# Mutating a minibinder against a Brachybacterium DUF222 protein

The target is a DUF222 domain-containing protein from Brachybacterium.

Target sequence: MEFPDIMEAFLLDPTPETRRPLRAAILGDRTFDPRIALREQLGEAPSPQAVLGTIGARMPGLFLSPQAHGLLARAHQALGQESDAERERKLSLLALHEIEDSGTGTVDSPLEVLRVQDEYDHLQATRRRSTAQRLHRTDEGEVDVHTLEDGTELWFCLLWRSPAFV

Starting binder sequence: MSYFDLFSEEDRRAIVRIHGMGYDPLVEKGEEFAEEHGLSSEEVKVLAGYVLHERPESSAEEISEEILRRLSEEVFG

Co-folded model of the target and the binder:
């Protein structure tokens, strides 16, 4: 199944069963970068056109990035392209939901992320603050563990280092 | 939660074309295009991405033509 067909199946019915092939396809794509730093690549005060082009050049690798779609939405808004902006806002929310739906954030069911930035997108969206983090390595993969302000832990599975979870 | 109604059929097609195509054909031709027109490969990728977001059905050839048109307008505009 080609990538466009996998993406369309997910958009039509976003379930764990359609998400799994999509995440696998993203992980294997040439544009995928788990350590992408969009703010650094865009620099200070990027034009809307620069945002669209920079993120567009890295699709489909960024497809399930909440930050990427949020930036695209703001760029389209700035250009007066409201329909495109709304579509990207919906994609940002969908990307956040796919992280939230992937697990409970515990050791037995870590949240699953495609890139480092996804961890921080989730924390921001849930209004949580990390005070410490550690990398925890197992035979099955790697997980990032955040200690939150309330002293509880939030566990993230790093999918690009954890093929057993994919 | 029902994402089934989140996107119309038209929206899904646009999303797939904008985000699902990848730039592989543009990358393969983009190095030649960049060298020919005095652009870096990154500049070509950025411009191609912008054109594709505006015209999601564009072929690699149509994107190249539009890039040249916009660069020409910018120089004289």
């Amino acid at each position: 199944m080609e990538f466009p067909d996998i993406m369309e199946a997910f958009l039509l019915d976003p379930t764990p069963e359609t998400r799994r092939p999509l995440r696998a396809a993203i992980l294997g794509d040439r544009t995928f970068d788990p350590r992408i730093a969009l703010r650094e690549q865009l620099g200070e005060a990027p034009s809307p056109q620069a945002v669209l082009g920079t993120i567009g050049a890295r699709m489909p690798g960024l497809f399930l990035s909440p930050q990427a779609h949020g930036l695209l939405a703001r760029a389209h808004q700035a250009l007066g392209q409201e329909s495109d902006a709304e579509r990207e806002r919906k994609l940002s929310l969908l990307a956040l939901h796919e992280i939230e739906d992937s697990g409970t954030g515990t050791v037995d069911s870590p949240l699953e992320v495609l890139r480092v930035q996804d961890e921080y997108d989730h924390l921001q969206a849930t209004r949580r603050r990390s005070t410490a983090q550690r990398l925890h390595r197992t035979d099955e993969g790697e997980v990032d563990v955040h200690t939150l302000e309330d002293g509880t832990e939030l566990w993230f599975c790093l999918l690009w280092r954890s093929p057993a979870f994919v | 939660m029902s994402y089934f109604d989140l996107f119309s059929e038209e929206d899904r097609r646009a999303i797939v074309r904008i985000h699902g195509m990848g730039y592989d054909p543009l990358v393969e031709k983009g190095e030649e295009f960049a060298e020919e027109h005095g652009l870096s490969s990154e500049e070509v990728k950025v411009l191609a991405g912008y054109v594709l977001h505006e015209r999601p059905e564009s072929s690699a050839e149509e994107i190249s033509e539009e890039i040249l048109r916009r660069l020409s307008e910018e120089v004289f505009g």

All structures here are computed models, and the binding outcomes are predicted from them rather than measured.

## Trial 1: Arg12→Tyr + Gly49→Thr

Arg12, in the binder's first helix, rests against target Leu11 and Leu12, while Gly49, in its third helix, grazes target Leu52 and Gly53. With both mutations, the binder is predicted to bind less strongly. The variant has no reliably modeled position on the target, so contacts cannot show which mutation is responsible. The starting sequence remains the working design.

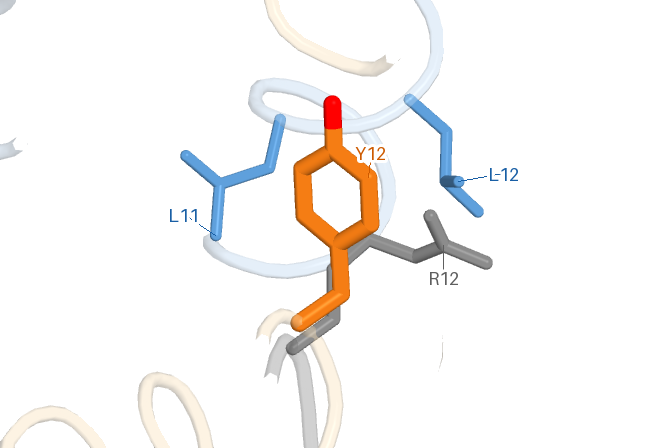
Arg12→Tyr beside target Leu11 and Leu12, with the old side chain in gray, the new one in orange and target residues in blue. The close-ups each come from a single predicted structure, whose polar contacts are dashed; a bond that most other predictions lack is treated as absent in the text.

## Trial 2: Gly20→Leu + Tyr23→Gln

Binder Gly20, in the first helix, sits close to target Phe3, Pro4, Met7 and Pro60, and the loop residue Tyr23 touches target Ala57. Following these mutations, predicted binding is reduced, and both are dropped. The binding arrangement is uncertain. Leucine may need more room than the glycine site offers, but it is not tested alone.

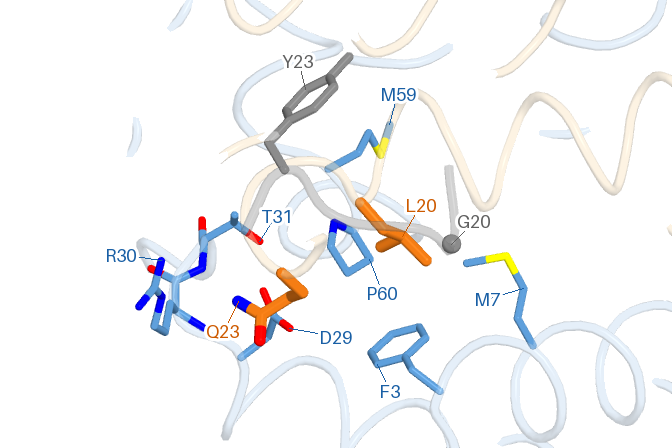
Gly20→Leu + Tyr23→Gln, overlaid on the working design's pose, near target Phe3, Met7, Asp29 and Pro60.

## Trial 3: Phe4→Ala

Phe4, in the binder's opening loop, leans on target Leu12. Alanine here gives a greatly improved predicted affinity, and the variant becomes the working design. Ala4 only brushes target Leu11, Leu12 and Pro14, while binder Met1 leaves target His97 and binder Tyr3 leaves Pro14. Lost contacts do not explain a gain; perhaps the bulky ring hinders the loop from settling.

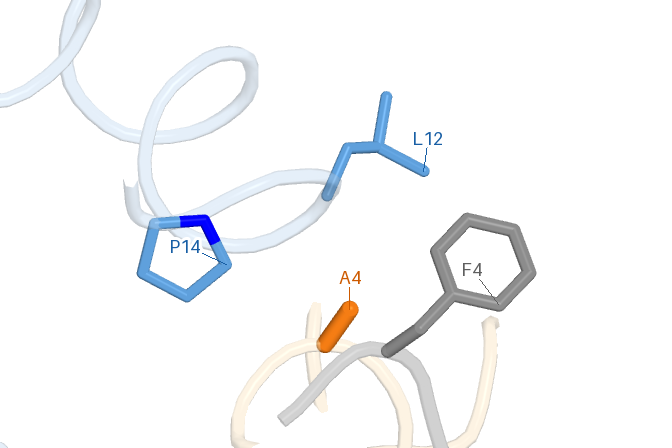
Phe4→Ala with target Leu12 and Pro14.

## Trial 4: Glu42→Ile

Glu42, in the binder's third helix, forms a salt bridge with target Arg58. If it becomes isoleucine, the binder is expected to bind less strongly, so glutamate stays. Ile42 meets target Pro21 and Ala24 instead. Binder Asp24 also loses its salt bridge to target Arg30, and binder Tyr23 and Tyr50 leave target Ala57 and Leu52. The charge pair probably helps align this side of the binder.

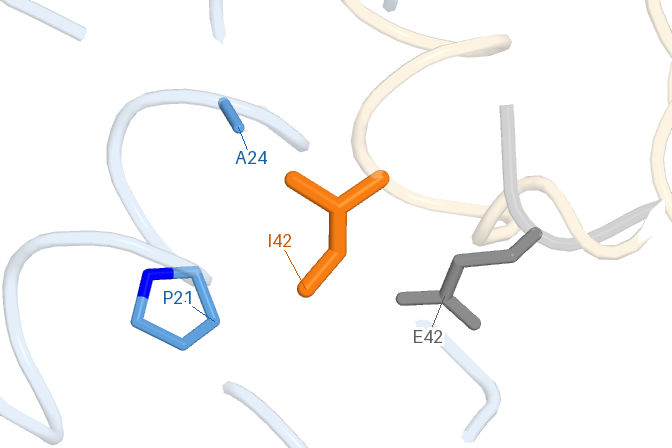
Glu42→Ile near target Pro21 and Ala24, with the earlier binder overlaid on the new pose.

## Trial 5: Ile15→Gln + Tyr23→Trp + Tyr50→Thr

Binder Ile15, in the first helix, nestles among target Leu11, Phe63, Arg87 and Leu91. Binder Tyr23 hydrogen-bonds to the target backbone at Gly56 and Ala57, and Tyr50, in the third helix, covers target Gln49 and Leu52. After all three mutations, modeled binding is reduced, and none is kept.

Gln15 retains only Leu11 and Leu91, Trp23 touches Ala57 without the hydrogen bonds, and Thr50 trades its packing for a hydrogen bond to the Gln49 backbone. A polar amide in the largely hydrophobic site at position 15 is one plausible cost.

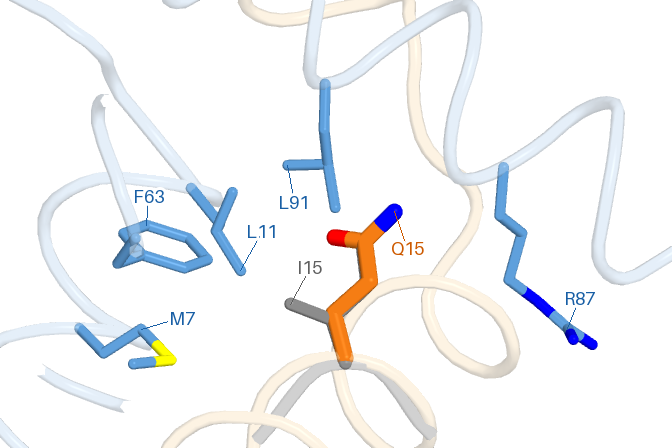
Ile15→Gln among target Met7, Leu11, Phe63, Arg87 and Leu91.

## Trial 6: His19→Phe

His19, in the binder's first helix, lies against target Met7, Met59, Phe63 and His69 and hydrogen-bonds to target Glu88. Introducing phenylalanine compromises the predicted affinity, so histidine stays. Phe19 preserves the packing and adds target Leu72, but cannot make the hydrogen bond, and binder Phe7 loses target Arg87. The pocket appears to prefer a ring that also offers Glu88 a polar partner.

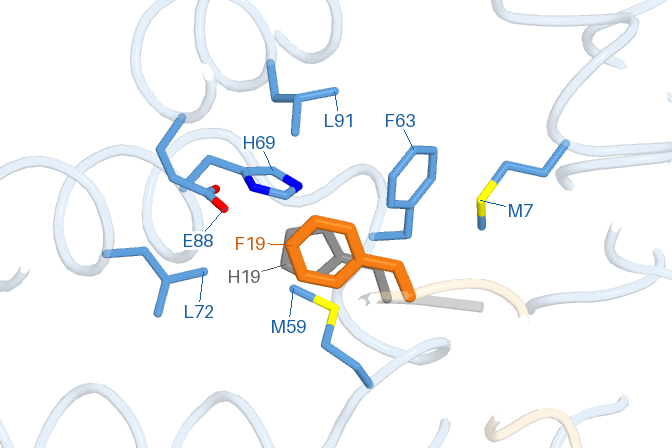
His19→Phe among target Met7, Met59, Phe63, His69, Leu72 and Glu88.

## Trial 7: Lys45→Tyr

Lys45, in the binder's third helix, makes only glancing contact with target Gly53 and Ala57. With tyrosine there, the binder is predicted to bind less strongly, and lysine is retained. Tyr45 settles on target Gly56 and Ala57, but binder Tyr50 and His53 both leave target Leu52, with His53 moving to target Gln81 and Asp84. The new ring may displace the rest of the helix.

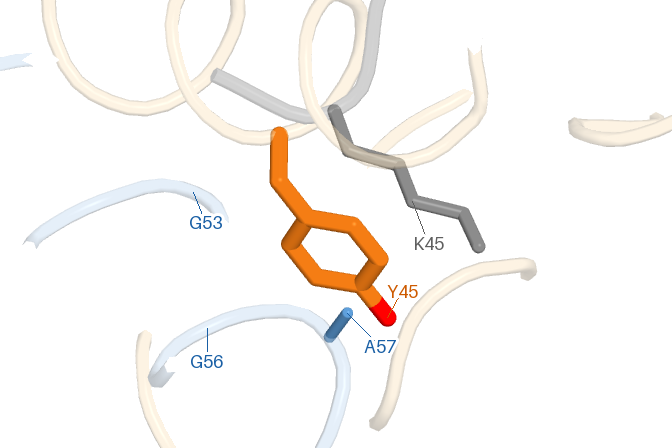
Lys45→Tyr near target Gly53, Gly56 and Ala57, with the earlier binder overlaid on the new pose.

## Trial 8: Tyr3→Met + Phe7→Trp + Tyr23→Asn

In the binder's loops, Tyr3 touches target Leu94 and His97, Phe7 fits among target Leu11, Arg87, Lys90 and Leu91, and Tyr23 bonds to target Gly56 and Ala57. Following these mutations, computed binding is reduced, and the working design stands. Met3 contacts target Pro14 and Leu94, Trp7 lacks the Arg87 contact, and Asn23 merely skims target Phe3 and Asp29. Any of these altered fits could contribute.

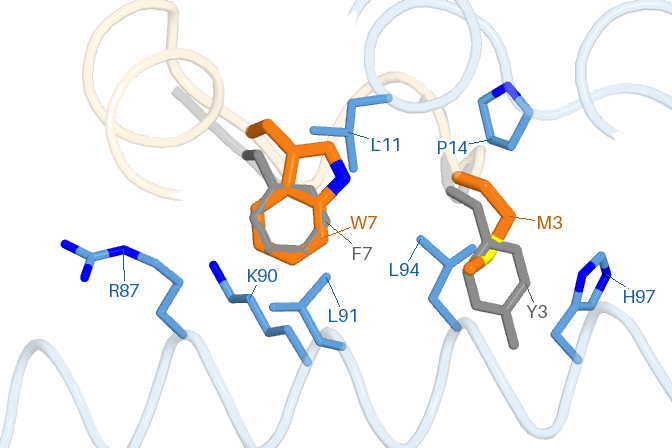
Tyr3→Met and Phe7→Trp with target Leu11, Pro14, Lys90, Leu91 and Leu94.

## Trial 9: Glu42→Ala

Binder Glu42 pairs with target Arg58. Alanine in its place gives a lower predicted affinity and is not kept. Ala42 touches target Gly53 and Ala57, and some packing is added elsewhere, but the salt bridge is gone. Since both alanine and isoleucine fall short, the negative charge is probably what matters here.

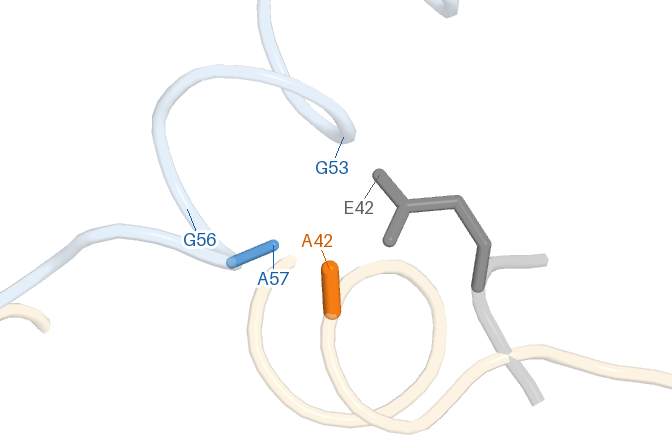
Glu42→Ala near target Gly53, Gly56 and Ala57, with the earlier binder overlaid on the new pose.

## Trial 10: Ile15→Leu + His19→Asn

Binder Ile15 and His19 both contact target Phe63, and His19 bonds to target Glu88. If both are mutated, the binder is expected to bind far less strongly, so neither mutation is adopted. The binder shifts: Leu15 loses target Leu11 and Phe63, Asn19 makes no bond to Glu88, and binder Phe7 and Arg12 come away from Leu11. Even chemically modest substitutions seem able to unseat this helix when combined.

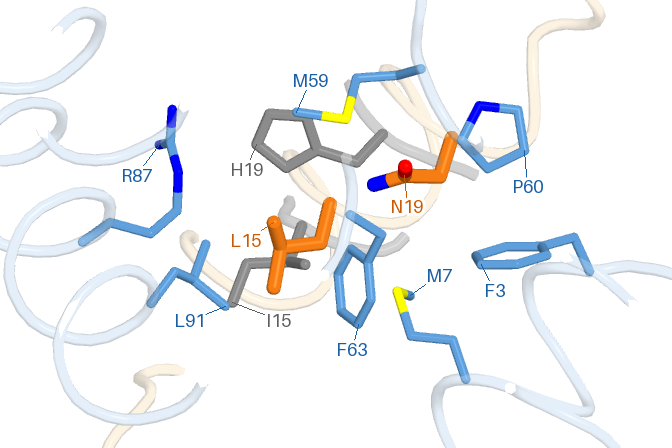
Ile15→Leu + His19→Asn with target Phe3, Met7, Pro60, Phe63, Arg87 and Leu91.

## Trial 11: His53→Tyr

His53, in the binder's third helix, contacts target Leu52 and Leu72 and hydrogen-bonds to target His76. Following the mutation, predicted binding is essentially unaltered, and the working design keeps histidine. Tyr53 lies against Leu52 and His76 without the hydrogen bond. Gains elsewhere, including a salt bridge from binder Asp11 to target Lys90, may balance the losses.

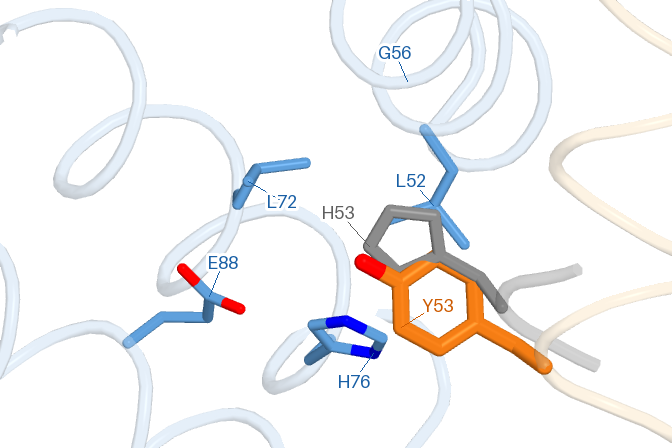
His53→Tyr with target Leu52, Leu72 and His76.

## Trial 12: Tyr3→His + Asp11→Gln

Binder Tyr3 rests on target Leu94 and His97, and Asp11, in the first helix, forms a salt bridge with target Arg87. Together the mutations compromise the modeled affinity, and both are discarded. His3 keeps His97 and hydrogen-bonds to the backbone of target Pro14, but loses Leu94. Neutral Gln11 scarcely reaches Arg87, making the missing salt bridge a likely contributor.

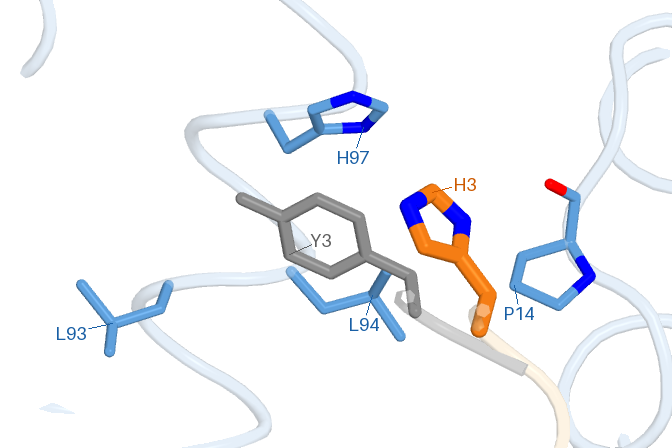
Tyr3→His with target Pro14, Leu93, Leu94 and His97.

## Trial 13: Ala14→Leu + Val16→Ile + Gly22→Ile

In the binder's first helix, Ala14 just reaches target Arg87 and Val16 contacts target Pro4, Met7 and Glu8; the loop residue Gly22 has no lasting partner. With all three mutations, the binder is predicted to bind far more strongly, and it becomes the working design.

Leu14 now lies against Arg87, Ile16 keeps valine's partners, and Ile22 makes no consistent contact. The larger side chains at 14 and 16 may bury more surface, and isoleucine suits a helix better than valine does, although the trial cannot apportion the credit.

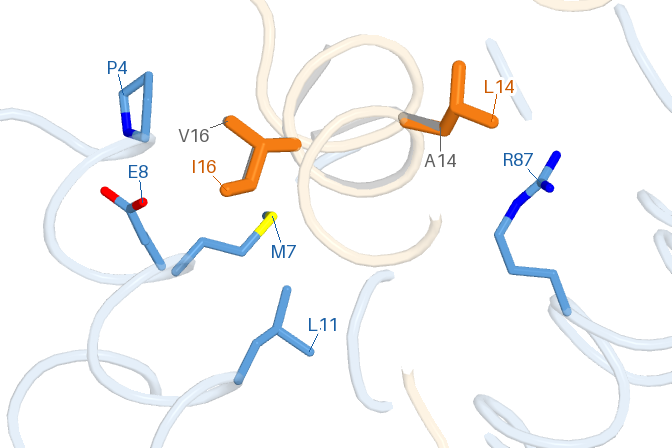
Ala14→Leu and Val16→Ile with target Pro4, Met7, Glu8 and Arg87.

## Trial 14: Leu14→Ala + His19→Phe

Binder Leu14 touches target Arg87, while binder His19 contacts target Met59, Phe63 and His69 and bonds to Glu88. After these mutations, computed binding is sharply reduced, and both are rejected. Ala14 still touches Arg87, but Phe19 meets Glu88 without a hydrogen bond, and binder His53 loses its bond to target His76. The drop exceeds that from His19→Phe alone, hinting that Leu14 helps, though the surrounding sequences differ.

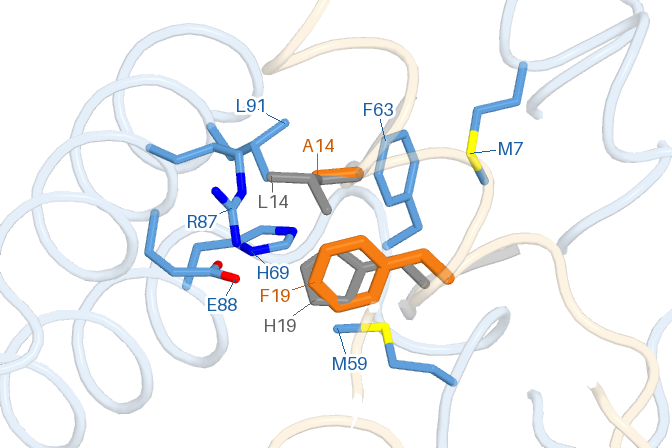
Leu14→Ala + His19→Phe with target Met59, Phe63, His69, Arg87 and Glu88.

## Trial 15: Tyr3→Arg + Tyr23→Leu

Binder Tyr3 now contacts target Leu93, Leu94 and His97, and binder Tyr23 touches target Ala57 and bonds to the Gly56 backbone. Introduced together, the mutations improve the predicted affinity and enter the working design. Arg3 finds no stable partner, and Leu23 keeps only Ala57. Binder Met1 moves onto Leu93 and His97, and binder Phe7 regains target Leu11. These rearrangements may compensate, but the contacts do not clearly explain the gain.

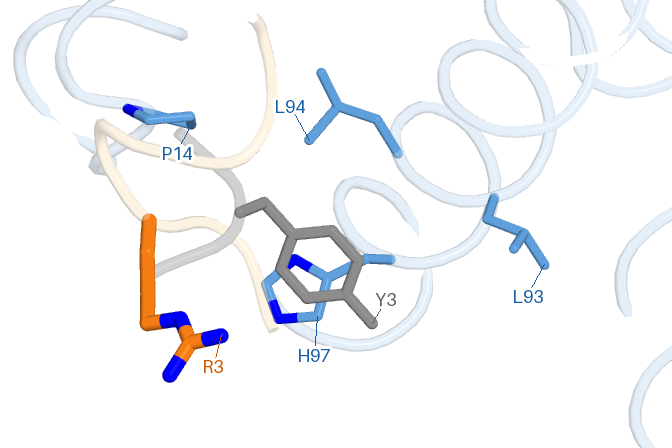
Tyr3→Arg with target Pro14, Leu93, Leu94 and His97.

## Trial 16: Lys45→Trp + Tyr50→Arg + His53→Met

Along the binder's third helix, Lys45 grazes target Gly53 and Ala57, Tyr50 covers target Gln49 and Leu52, and His53 engages target Leu52, Leu72 and His76. If all three are mutated, weaker binding is expected, so the working design is unchanged. Trp45 reaches target Arg30, Arg50 loses Leu52, and Met53 keeps both leucines but loses His76 and its hydrogen bond. The losses plausibly outweigh the new contact.

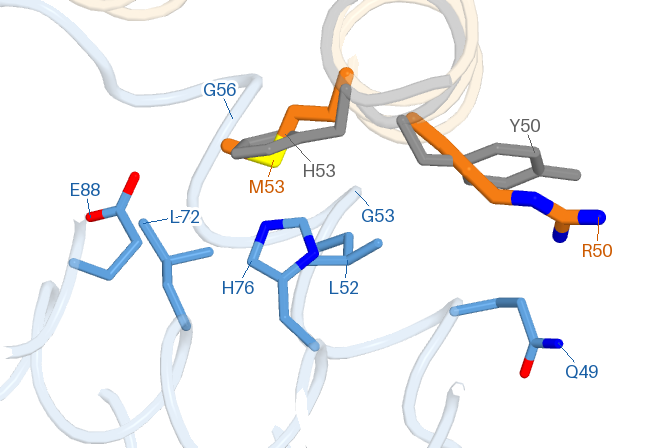
Tyr50→Arg and His53→Met with target Gln49, Leu52, Leu72 and His76.

## Trial 17: Ile15→Arg + His19→Val + Tyr50→His

Binder Ile15 and His19 fill adjoining sites around target Phe63, and binder Tyr50 lies over target Gln49 and Leu52. Following these mutations, predicted binding is greatly reduced, and none is carried forward. No dependable complex emerges, so the new contacts are unknown. A charge in the hydrophobic site at 15 and the loss of the polar ring at 19 are both likely to be costly.

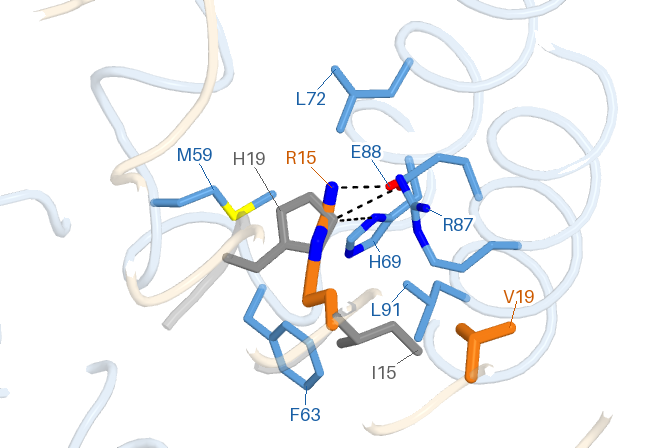
Ile15→Arg and His19→Val with target Met59, Phe63, Arg87, Glu88 and Leu91.

## Trial 18: Arg3→Tyr + Ile22→Gly

In the binder's loops, Arg3 has no steady partner and Ile22 lightly brushes target Asp29. Restoring the starting residues improves the predicted affinity, and this variant becomes the working design. Tyr3 returns to target Leu94 and His97 as binder Met1 withdraws, and Gly22 sits near target Met59 and Pro60. Aromatic packing, glycine's backbone freedom or both may help. Thus a mutation that arrives in a favorable group need not be favorable itself.

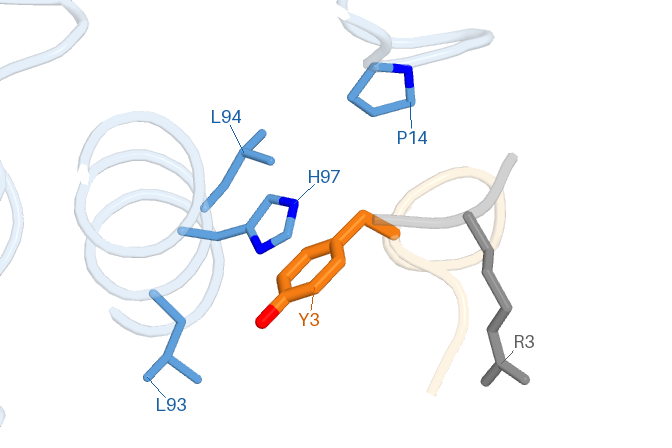
Arg3→Tyr with target Pro14, Leu93, Leu94 and His97.

## The resulting design: Phe4→Ala + Ala14→Leu + Val16→Ile + Tyr23→Leu

The design from trial 18 ranks best overall and is predicted to bind far more strongly than the starting binder.

Final binder sequence: MSYADLFSEEDRRLIIRIHGMGLDPLVEKGEEFAEEHGLSSEEVKVLAGYVLHERPESSAEEISEEILRRLSEEVFG

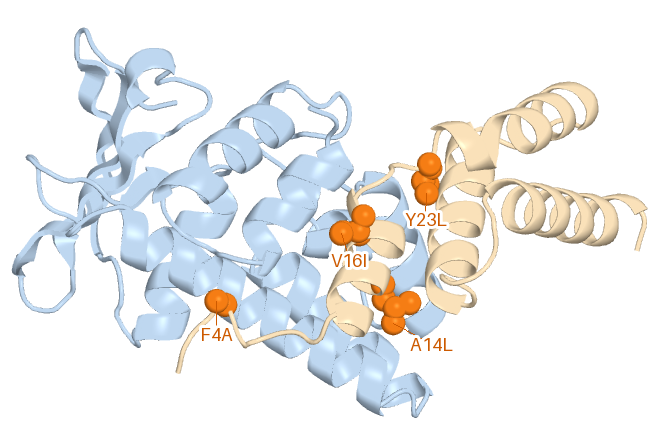
The whole final complex, with the target in pale blue, the binder in pale orange and side chains that differ from the start as orange spheres.

The predictions favor a binder whose first helix fits closely against the target's hydrophobic surface. Binder Ile15 sits among target Leu11, Phe63 and Leu91, while binder His19 combines ring packing with a hydrogen bond to target Glu88. The larger aliphatic residues Leu14 and Ile16 flank them, though neither is tested alone. In the binder's opening loop, small Ala4 is strongly preferred to phenylalanine, and aromatic Tyr3 and Phe7 cover the target helix from Arg87 to His97.

Around this core, the models favor acidic residues facing target arginines: binder Glu42 with Arg58 most clearly, along with Asp11 with Arg87 and the untested Asp24 with Arg30. The best design also places Leu23 on target Ala57 and the rings of Tyr50 and His53 on target Leu52, with tyrosine an apparently equal alternative at 53.

The predictions argue against removing the charge at binder position 42, replacing His19 with a nonpolar ring, or placing a bulky aromatic at 45. On the less direct evidence of combined mutations, they also discourage replacing Ile15 or enlarging Gly20 and Gly49.